Editing a Minibinder Against an RNase H Type-1 Domain Protein

The target is the RNase H type-1 domain-containing protein from Quercus lobata; the sequence shown may be one domain of it.

Target sequence: MAHQELPMSHEAAPHLTHWLPPPPSFYKVNCDGATFQDSVSAGLGVVVRDSYGRVIAALSERITLPPTVEDLKALDSRKAVSFAIDLDLRDVVFKGDSEVIIKHLSSDQPSMAAFGHIVDDARSLAAMLRRFSFSHLKHG

Starting minibinder sequence: MRKYSADLIIVDPNGEEEPSPFEGRFESEDDMVEWVEEVAADEADVAEVTFTRVPSPDDPNVAYFTATDENGNEYYLSISYEDEDEQ

Predicted structure:
């Protein structure tokens, strides 16, 4: 559901007509999962920005520590795609912090890696979007 | 609308390459190129990326484009499409 909030004295809302930027052409979705070894847990992190760089949504979720870092990054990427769909975004650029995972998300062929089912699921979900791109997060 | 797939390679001034695949539904190849230009310009934080089509000697179903930007990045884009039932 696309929603425009009324201008307010606090952040995030578009302003009135002669200040308001045009609607975003696409959204940027960054994912950056992390491990918390001392608590045997991990965090999924997703931040959605519009094409003007403004944060419009974010998700943070603690989960049981996955078997590998690649599993974590794959789960984070799947969450990012799912979150974009839940927000009713249609044109999305996904940026991940794992080159290996991003490469597999970009493949048309099923992955044979241990994290392959997670990646395949994320890729299938991304196909619901009108337009998407996957890239490795190097320059922001 | 037609489903297009693209591979973009960005080469920075140091020669480092960054691949970025694209996929989406567009009214035309030109519309997809425009979207890739917009995304690339945003990623590189430059005012504009403008692709120029280059000759494609091997495959008529694949189009090739190049661009450069004000920071010296070079862009190499290949675009193909798949027939879908909804055109």
């Amino acid at each position: 559901m696309a929603h425009q909030e009324l201008p307010m004295s606090h952040e995030a809302a578009p302003h009135l007509t002669h200040w308001l930027p045009p609607p975003p052409s696409f959204y940027k979705v960054n994912c950056d999962g992390a491990t918390f070894q001392d608590s045997v847990s991990a965090g999924l992190g997703v931040v959605v920005r519009d094409s003007y760089g403004r944060v419009i949504a974010a998700l943070s979720e603690r989960i049981t520590l996955p078997p590998t870092v690649e599993d974590l990054k794959a789960l984070d990427s799947r969450k990012a795609v799912s979150f974009a769909i839940d927000l009713d975004l249609r044109d999305v650029v996904f940026k991940g912090d794992s080159e290996v995972i991003i490469k597999h998300l970009s493949s048309d062929q099923p992955s044979m890696a241990a994290f392959g089912h997670i990646v395949d699921d994320a890729r299938s979900l991304a196909a619901m979007l009108r337009r998407f791109s996957f890239s490795h997060l190097k320059h922001g | 609308m037609r489903k297009y797939s693209a591979d973009l390679i960005i080469v920075d001034p140091n020669g480092e390459e960054e691949p970025s695949p694209f996929e989406g539904r567009f009214e035309s190849e030109d519309d997809m190129v425009e979207w890739v230009e917009e995304v690339a310009a945003d990623e590189a934080d430059v005012a504009e990326v403008t692709f120029t089509r280059v000759p494609s000697p091997d495959d008529p179903n694949v189009a090739y484009f190049t661009a450069t930007d004000e920071n010296g990045n070079e862009y190499y884009l290949s675009i193909s499409y798949e027939d879908e039932d909804e055109q």

The structures and binding effects described here are all computed, not measured, and experiments could show something different.

1. Mutant: Glu43→Ser; predicted classification: affinity-enhancing. It becomes the running best. Position 43 is on the binder's first helix, where Glu43 makes only light contact with the target's Lys95 and Ser135. Ser43 keeps the light touch on Lys95 and loses the one on Ser135. Away from the edit, the binder's Glu18, on its second strand, now also lies against the target's His136. Removing a negative charge from beside a lysine would not normally be expected to help, so the local contacts do not explain the gain.

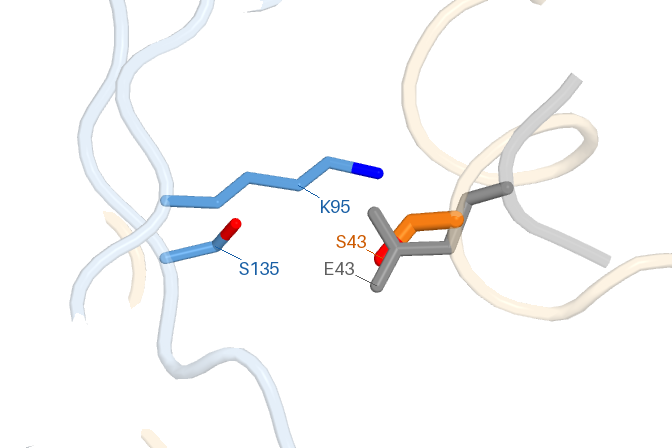
Close-up of Glu43→Ser, with the old side chain in gray, the new one in orange and the target's Lys95 and Ser135 in blue. In every panel, a dashed line is a polar contact in that particular model; the text follows the consensus of the predictions, so the two can differ.

2. Assessed Val39→Ser + Ser43→Asn; the binder is predicted to underperform the running best, which stays as it was. Both positions are on the first helix. Val39 nestles against the target's Phe26 and Val93, while Ser39 has only slight contact with Val93 and Ser133. Asn43 still touches Lys95 lightly and adds a light touch on Ser135. A likely reason is that serine, small and polar, covers the greasy Phe26 and Val93 less well than valine does. The edits were made together, though, so the share of each is unknown.

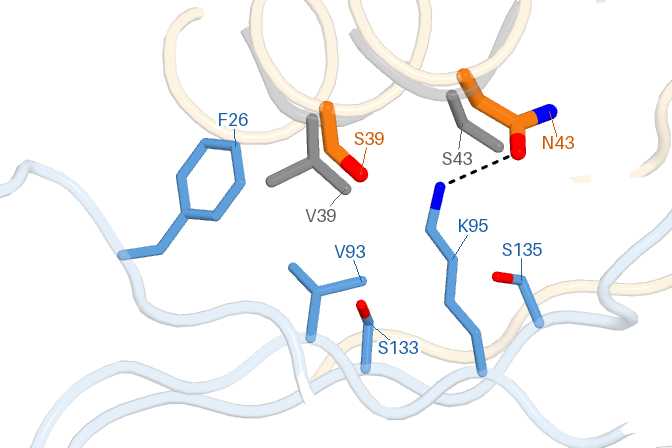
Close-up of Val39→Ser and Ser43→Asn, with the target's Phe26, Val93, Lys95, Ser133 and Ser135.

3. So, the Glu18→Asp + Glu23→Gln variant versus the running best: the variant is predicted to bind weaker, and it is not carried forward. Both residues are on the second strand, which runs alongside a strand of the target. Glu18 hydrogen-bonds to His136 and forms a salt bridge with Lys138; the shorter Asp18 keeps the salt bridge but loses His136. Glu23 has a salt bridge with the target's Arg123. Gln23 loses it, while keeping its backbone pairing with Phe132 and its contact with that ring. The binder's Ser20 also gives up a hydrogen bond to the backbone of Phe134. Glutamine has no charge to offer an arginine, which may be part of the cost, but the pair was not separated.

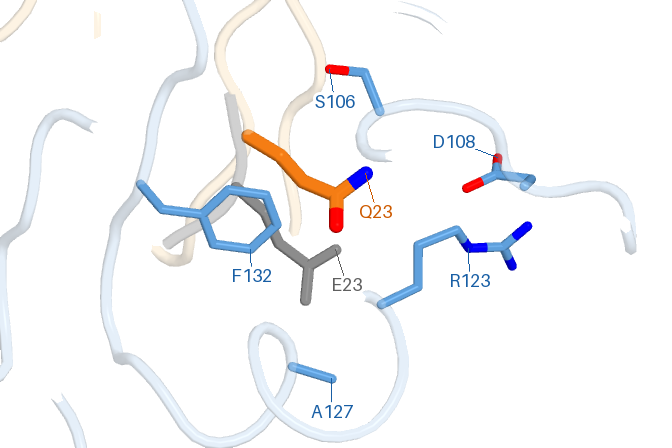
Close-up of Glu23→Gln, with the target's Ser106, Asp108, Arg123, Ala127 and Phe132.

4. The binder is altered by Ser20→Asp + Glu23→Tyr + Arg25→Asn + Ser43→Gln. Its grip on the target is thereby predicted to be much loosened, and the running best stands. Three of the edits fall on the second strand. Asp20 merely grazes Ser135, where Ser20 had a hydrogen bond to the backbone of Phe134. Tyr23 gains a hydrogen bond to the backbone of Ser106 but gives up the salt bridge with Arg123. Asn25 keeps its backbone pairing with Arg130, yet its backbone no longer bonds to Arg131. On the helix, Gln43 swaps a light touch on Lys95 for one on Ser135. Unedited Pro21 also loses its backbone pairing and side-chain contact with Phe134. The lost charge pairing at Arg123 probably hurts, though no single edit can be blamed.

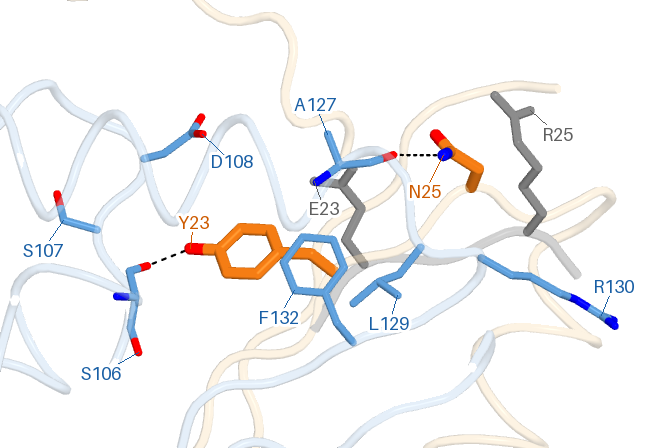
Close-up of Glu23→Tyr and Arg25→Asn, with the target's Ser106, Ser107, Asp108, Ala127, Leu129, Arg130 and Phe132.

5. Interface score for Phe22→Gln against the target: likely worse than that of the running best, which is kept. Phe22, on the second strand, rests against the target's Ser133. Gln22 stays there and even adds a hydrogen bond to that serine. Elsewhere, the binder's Trp35 picks up contact with Asp91, but Glu23 loses its salt bridge with Arg123. This edit was made alone, so the predicted loss belongs to it. The new hydrogen bond apparently does not make up for the missing aromatic ring.

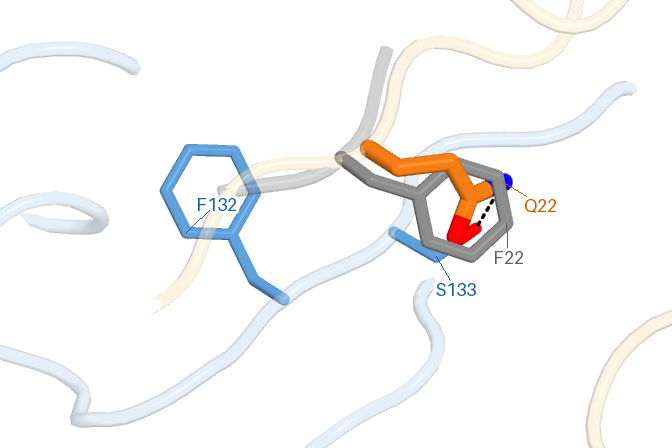
Close-up of Phe22→Gln, with the target's Phe132 and Ser133.

6. Mutant: Pro19→Asn; predicted classification: affinity-neutral. The running best is unchanged. Pro19, on the second strand, brushes the target's Lys103 and Phe134. Asn19 brushes Ile102, Ser106 and Phe134 instead, and neighboring Glu18 no longer lies against His136. With only slight contacts on either side of the change, the side chain here probably contributes little in this design.

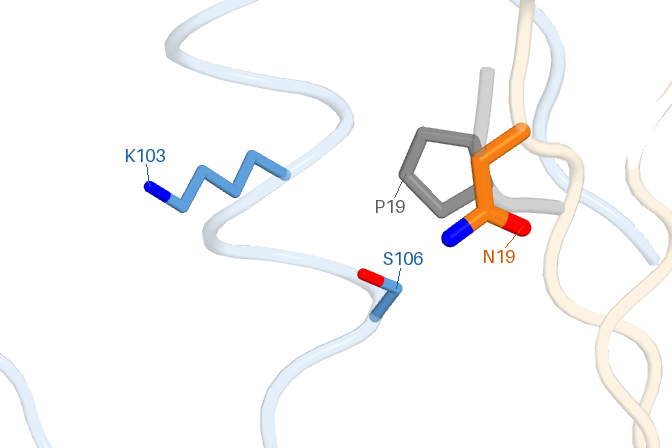
Close-up of Pro19→Asn, with the target's Lys103 and Ser106.

7. Assessed Glu18→Leu + Phe22→Ile + Arg25→Leu + Phe26→Gln; the binder is predicted to fall far short of the running best, which stays. All four sit on the second strand. Before the change, Glu18 bonds to His136 and Lys138, Phe22 covers Ser133, the backbone of Arg25 bonds to Arg130 and Arg131, and Phe26 lies against Arg131. The model does not place the variant reliably, so its new contacts cannot be read. Leucine cannot replace glutamate's charge beside Lys138, which may contribute, but the four edits cannot be told apart.

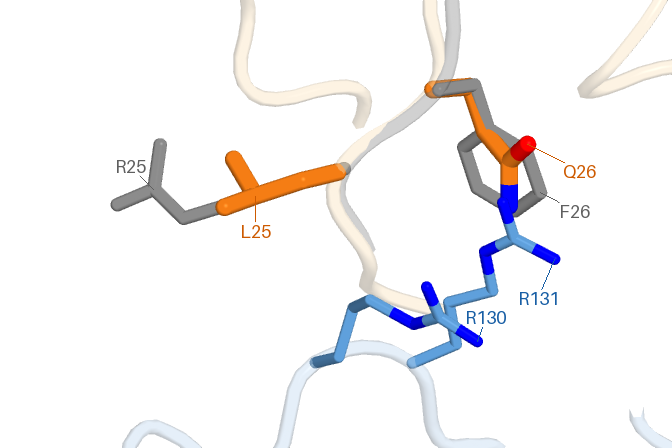
Close-up of Arg25→Leu and Phe26→Gln, laid onto the earlier design's pose, with the target's Arg130 and Arg131.

8. So, the Asp7→Ala + Glu18→Ser + Gly24→Ala + Ser43→Arg variant versus the running best: the variant is predicted to bind much weaker and is set aside. Asp7, on the first strand, has no lasting contact with the target. Glu18 holds His136 and Lys138, Gly24 skims Arg130 and Arg131, and Ser43 skims Lys95. Again the modelled placement is too uncertain to show what replaces these contacts. The set removes negative charge near Lys138 and adds an arginine near Lys95, a poor match for a basic surface. That is a plausible reason, not an isolated one.

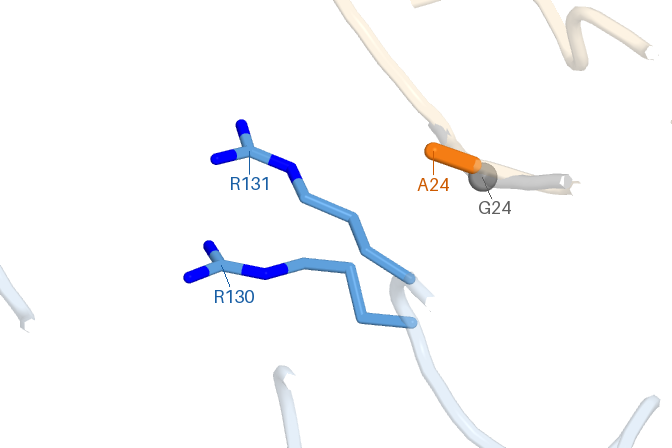
Close-up of Gly24→Ala, laid onto the earlier design's pose, with the target's Arg130 and Arg131.

9. The binder is altered by Phe22→Leu + Glu23→Tyr + Gly24→Tyr + Phe26→Trp. Its grip on the target is thereby predicted to be greatly loosened, and the edits are dropped. These neighbors on the second strand face Ser133, Phe132 with Arg123, Arg130 with Arg131, and Arg131, in that order. The variant has no dependable modelled placement, so only the old contacts are known. Tyrosine is far larger than glycine, and crowding at position 24 is one possible cause among several.

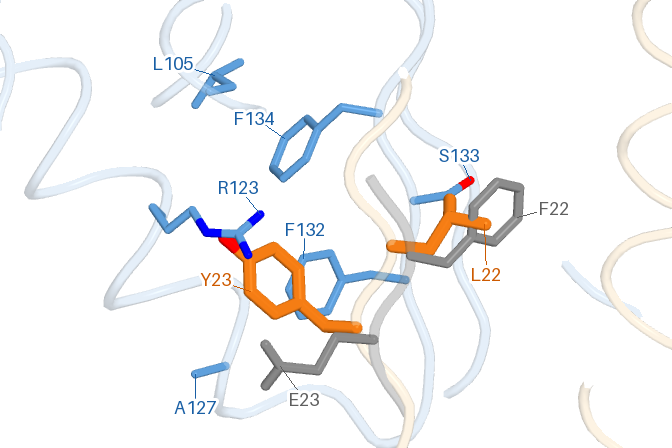
Close-up of Phe22→Leu and Glu23→Tyr, laid onto the earlier design's pose, with the target's Leu105, Arg123, Ala127, Phe132, Ser133 and Phe134.

10. Interface score for Glu18→Phe + Ser20→Asp + Pro21→Ala + Phe22→Thr against the target: likely worse than that of the running best, which is retained. On the second strand, Phe18 still covers His136 but loses the salt bridge with Lys138. Asp20 trades a bond to the backbone of Phe134 for one to Ser135. Ala21 keeps its backbone pairing with Phe134 and its contact with Ser106, but no longer covers the Phe134 side chain. Thr22 hydrogen-bonds to Ser133 without resting against it as Phe22 did. Trp35 gains contact with Asp91 and Val92, while Glu23 loses its salt bridge with Arg123 and the binder's Glu16 comes near the target's like-charged Glu99. Less nonpolar cover at 21 and 22 may matter, but the edits came as a group.

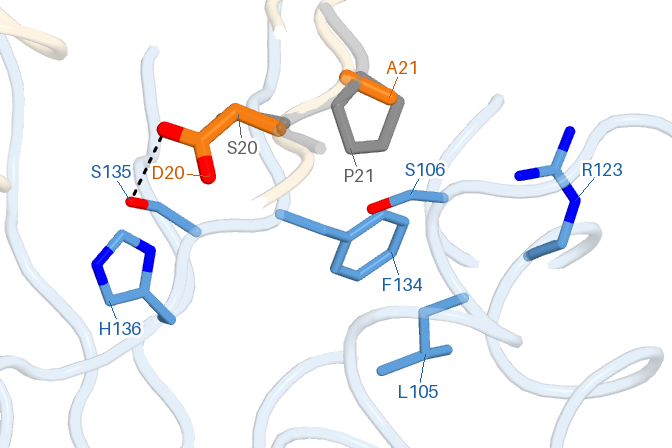
Close-up of Ser20→Asp and Pro21→Ala, with the target's Leu105, Ser106, Arg123, Phe134, Ser135 and His136.

11. Mutant: Pro21→Tyr + Asp42→Pro; predicted classification: affinity-enhancing. Both edits are carried forward in the new running best. On the second strand, Pro21 touches Ser106 and Phe134. Tyr21 reaches Leu105 and Phe132 instead, keeps the backbone pairing with Phe134 and adds a backbone hydrogen bond to Ser133. On the helix, Asp42 loses its salt bridge with Lys28 and its contact with Phe26, and Pro42 has no steady contact at all. Asp7 now bonds to Ser106, and Pro19 rests against Ile102. Tyrosine's large aromatic side chain probably suits the nonpolar Leu105 and Phe132, though the two edits were not tested apart.

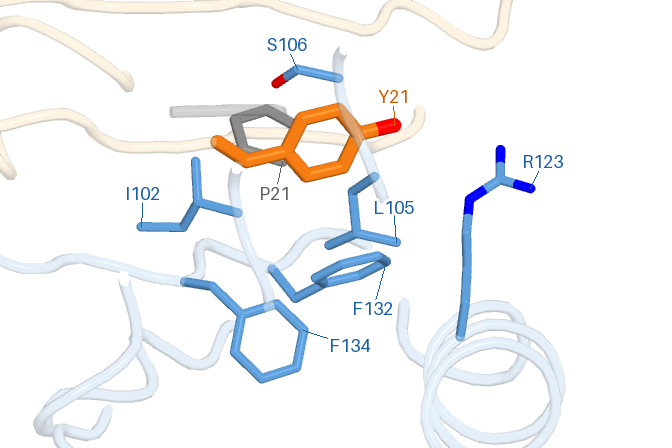
Close-up of Pro21→Tyr, with the target's Ile102, Leu105, Ser106, Arg123, Phe132 and Phe134.

12. Assessed Tyr21→Lys + Phe22→Gln; the binder is predicted to do far worse than the running best, which remains. Tyr21 covers Leu105 and Phe132, and Phe22 covers Ser133. No trustworthy placement emerges for the variant, so the replacement contacts are unknown. The pair exchanges two adjacent aromatic side chains for polar ones, a likely source of the loss, in keeping with the weaker prediction for Gln22 alone.

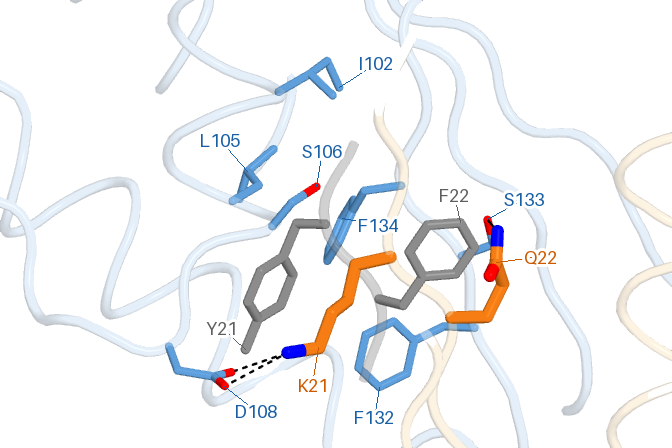
Close-up of Tyr21→Lys and Phe22→Gln, with the target's Ile102, Leu105, Ser106, Asp108, Phe132, Ser133 and Phe134.

13. So, the Ile10→Tyr + Pro19→Ser + Tyr21→Leu + Glu23→Ile variant versus the running best: the variant is predicted to bind much weaker and is discarded. Ile10, on the first strand, has no steady target contact. Pro19 rests against Ile102 and pairs through its backbone with His136, Tyr21 covers Leu105 and Phe132, and Glu23 has its salt bridge with Arg123. The variant's modelled position is unreliable. Isoleucine cannot answer Arg123's charge, and leucine lacks tyrosine's ring; either may weigh here.

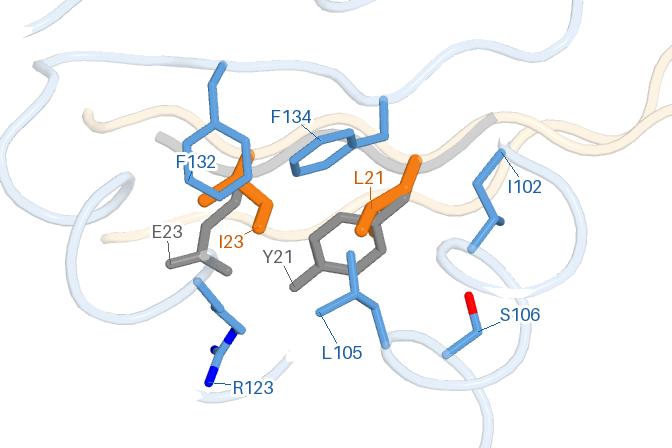
Close-up of Tyr21→Leu and Glu23→Ile, laid onto the earlier design's pose, with the target's Ile102, Leu105, Ser106, Arg123, Phe132 and Phe134.

14. The binder is altered by Ser43→Glu. Its grip on the target is thereby predicted to be loosened, and Ser43 stays in the running best. Ser43 has a hydrogen bond to Lys95, whereas Glu43 forms salt bridges with both Lys28 and Lys95. Farther off, Tyr21 shifts from Leu105 to Ser106, Asp7 loses its bond to Ser106, and Pro19 leaves Ile102. Opposite charges meet at the edited site, so the local contacts look favorable and do not explain the result.

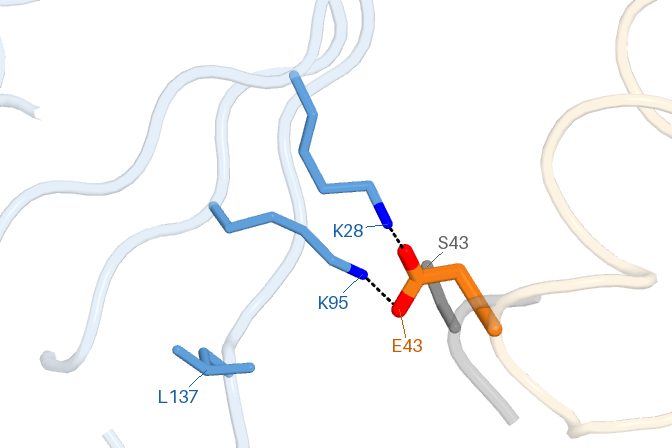
Close-up of Ser43→Glu, with the target's Lys28, Lys95 and Leu137.

15. Interface score for Glu18→Asp + Phe22→Tyr + Phe26→Val + Ser43→Glu against the target: likely better than that of the running best, which this variant replaces. Asp18 lies against Lys138, which Glu18 had only grazed. Tyr22 still covers Ser133, Val26 still covers Arg131, and Glu43 again bridges Lys28 and Lys95. The binder's Glu38, on the helix, gains a hydrogen bond to Ser25 and contact with Phe26. Tyr22 keeps an aromatic ring where Gln22 did not, which may help it fit. Since Glu43 alone was predicted to be worse, its companions probably matter, but which ones is unresolved.

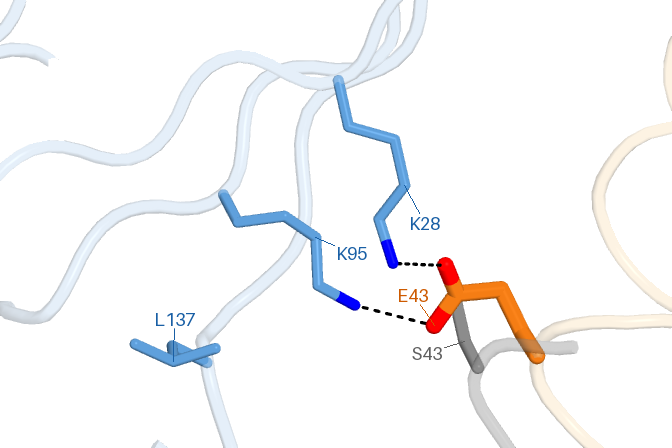
Close-up of Ser43→Glu, made here with three other edits, with the target's Lys28, Lys95 and Leu137.

16. Mutant: Tyr21→Phe + Tyr22→Phe + Trp35→Thr + Tyr64→Leu; predicted classification: strongly affinity-reducing. The running best is kept. Phe21 holds Ser106 and Phe132 and adds Arg123, Phe22 still covers Ser133, and position 64, on the third strand, has no steady contact before or after. The helix changes most: Trp35 spans Phe26, Asp91, Val93, Arg131 and Phe132, while Thr35 keeps only Phe26 and Arg131, with a new hydrogen bond to the latter. Threonine is much smaller than tryptophan, so this edit is the leading suspect, though not a proven one.

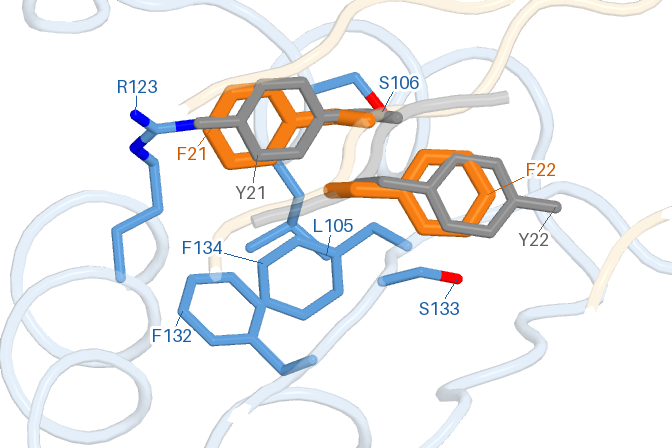
Close-up of Tyr21→Phe and Tyr22→Phe, with the target's Leu105, Ser106, Arg123, Phe132, Ser133 and Phe134.

The overall best is the design from paragraph 15, predicted to be far better than the start. It differs from the start by Glu18→Asp, Pro21→Tyr, Phe22→Tyr, Phe26→Val and Asp42→Pro; position 43 is back to glutamate.

Final design sequence: MRKYSADLIIVDPNGEEDPSYYEGRVESEDDMVEWVEEVAAPEADVAEVTFTRVPSPDDPNVAYFTATDENGNEYYLSISYEDEDEQ

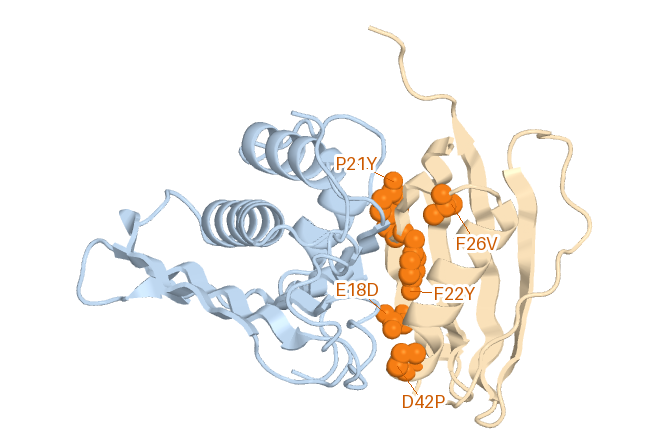
The whole final complex, with the target in pale blue, the binder in pale orange and the side chains that differ from the start as orange spheres.

What this target wants, as far as the predictions show, is a binder strand laid along its own edge and a helix beside it. Positions 21, 23 and 25 pair by backbone with Phe134, Phe132 and Arg130. The predictions favor an aromatic side chain at 22, where glutamine alone was worse, and tyrosine at 21, though that arrived together with Pro42. On the helix they favor a broad Trp35 and a nonpolar Val39 over Phe26 and Val93, with the caution that both were tested only in groups.

Charge matters too, since the site is rich in lysine and arginine. An acid at 18 suits Lys138: aspartate appeared in one weaker and one better group, while leucine, serine and phenylalanine appeared only in weaker ones. Glu23 is also worth keeping, although its salt bridge with Arg123 is absent from the final model. Position 43 depends on its surroundings, as both serine and glutamate have featured in improved designs. Best avoided are polar swaps at 21 and 22, added positive charge near Lys95, and, more tentatively, any replacement of Gly24.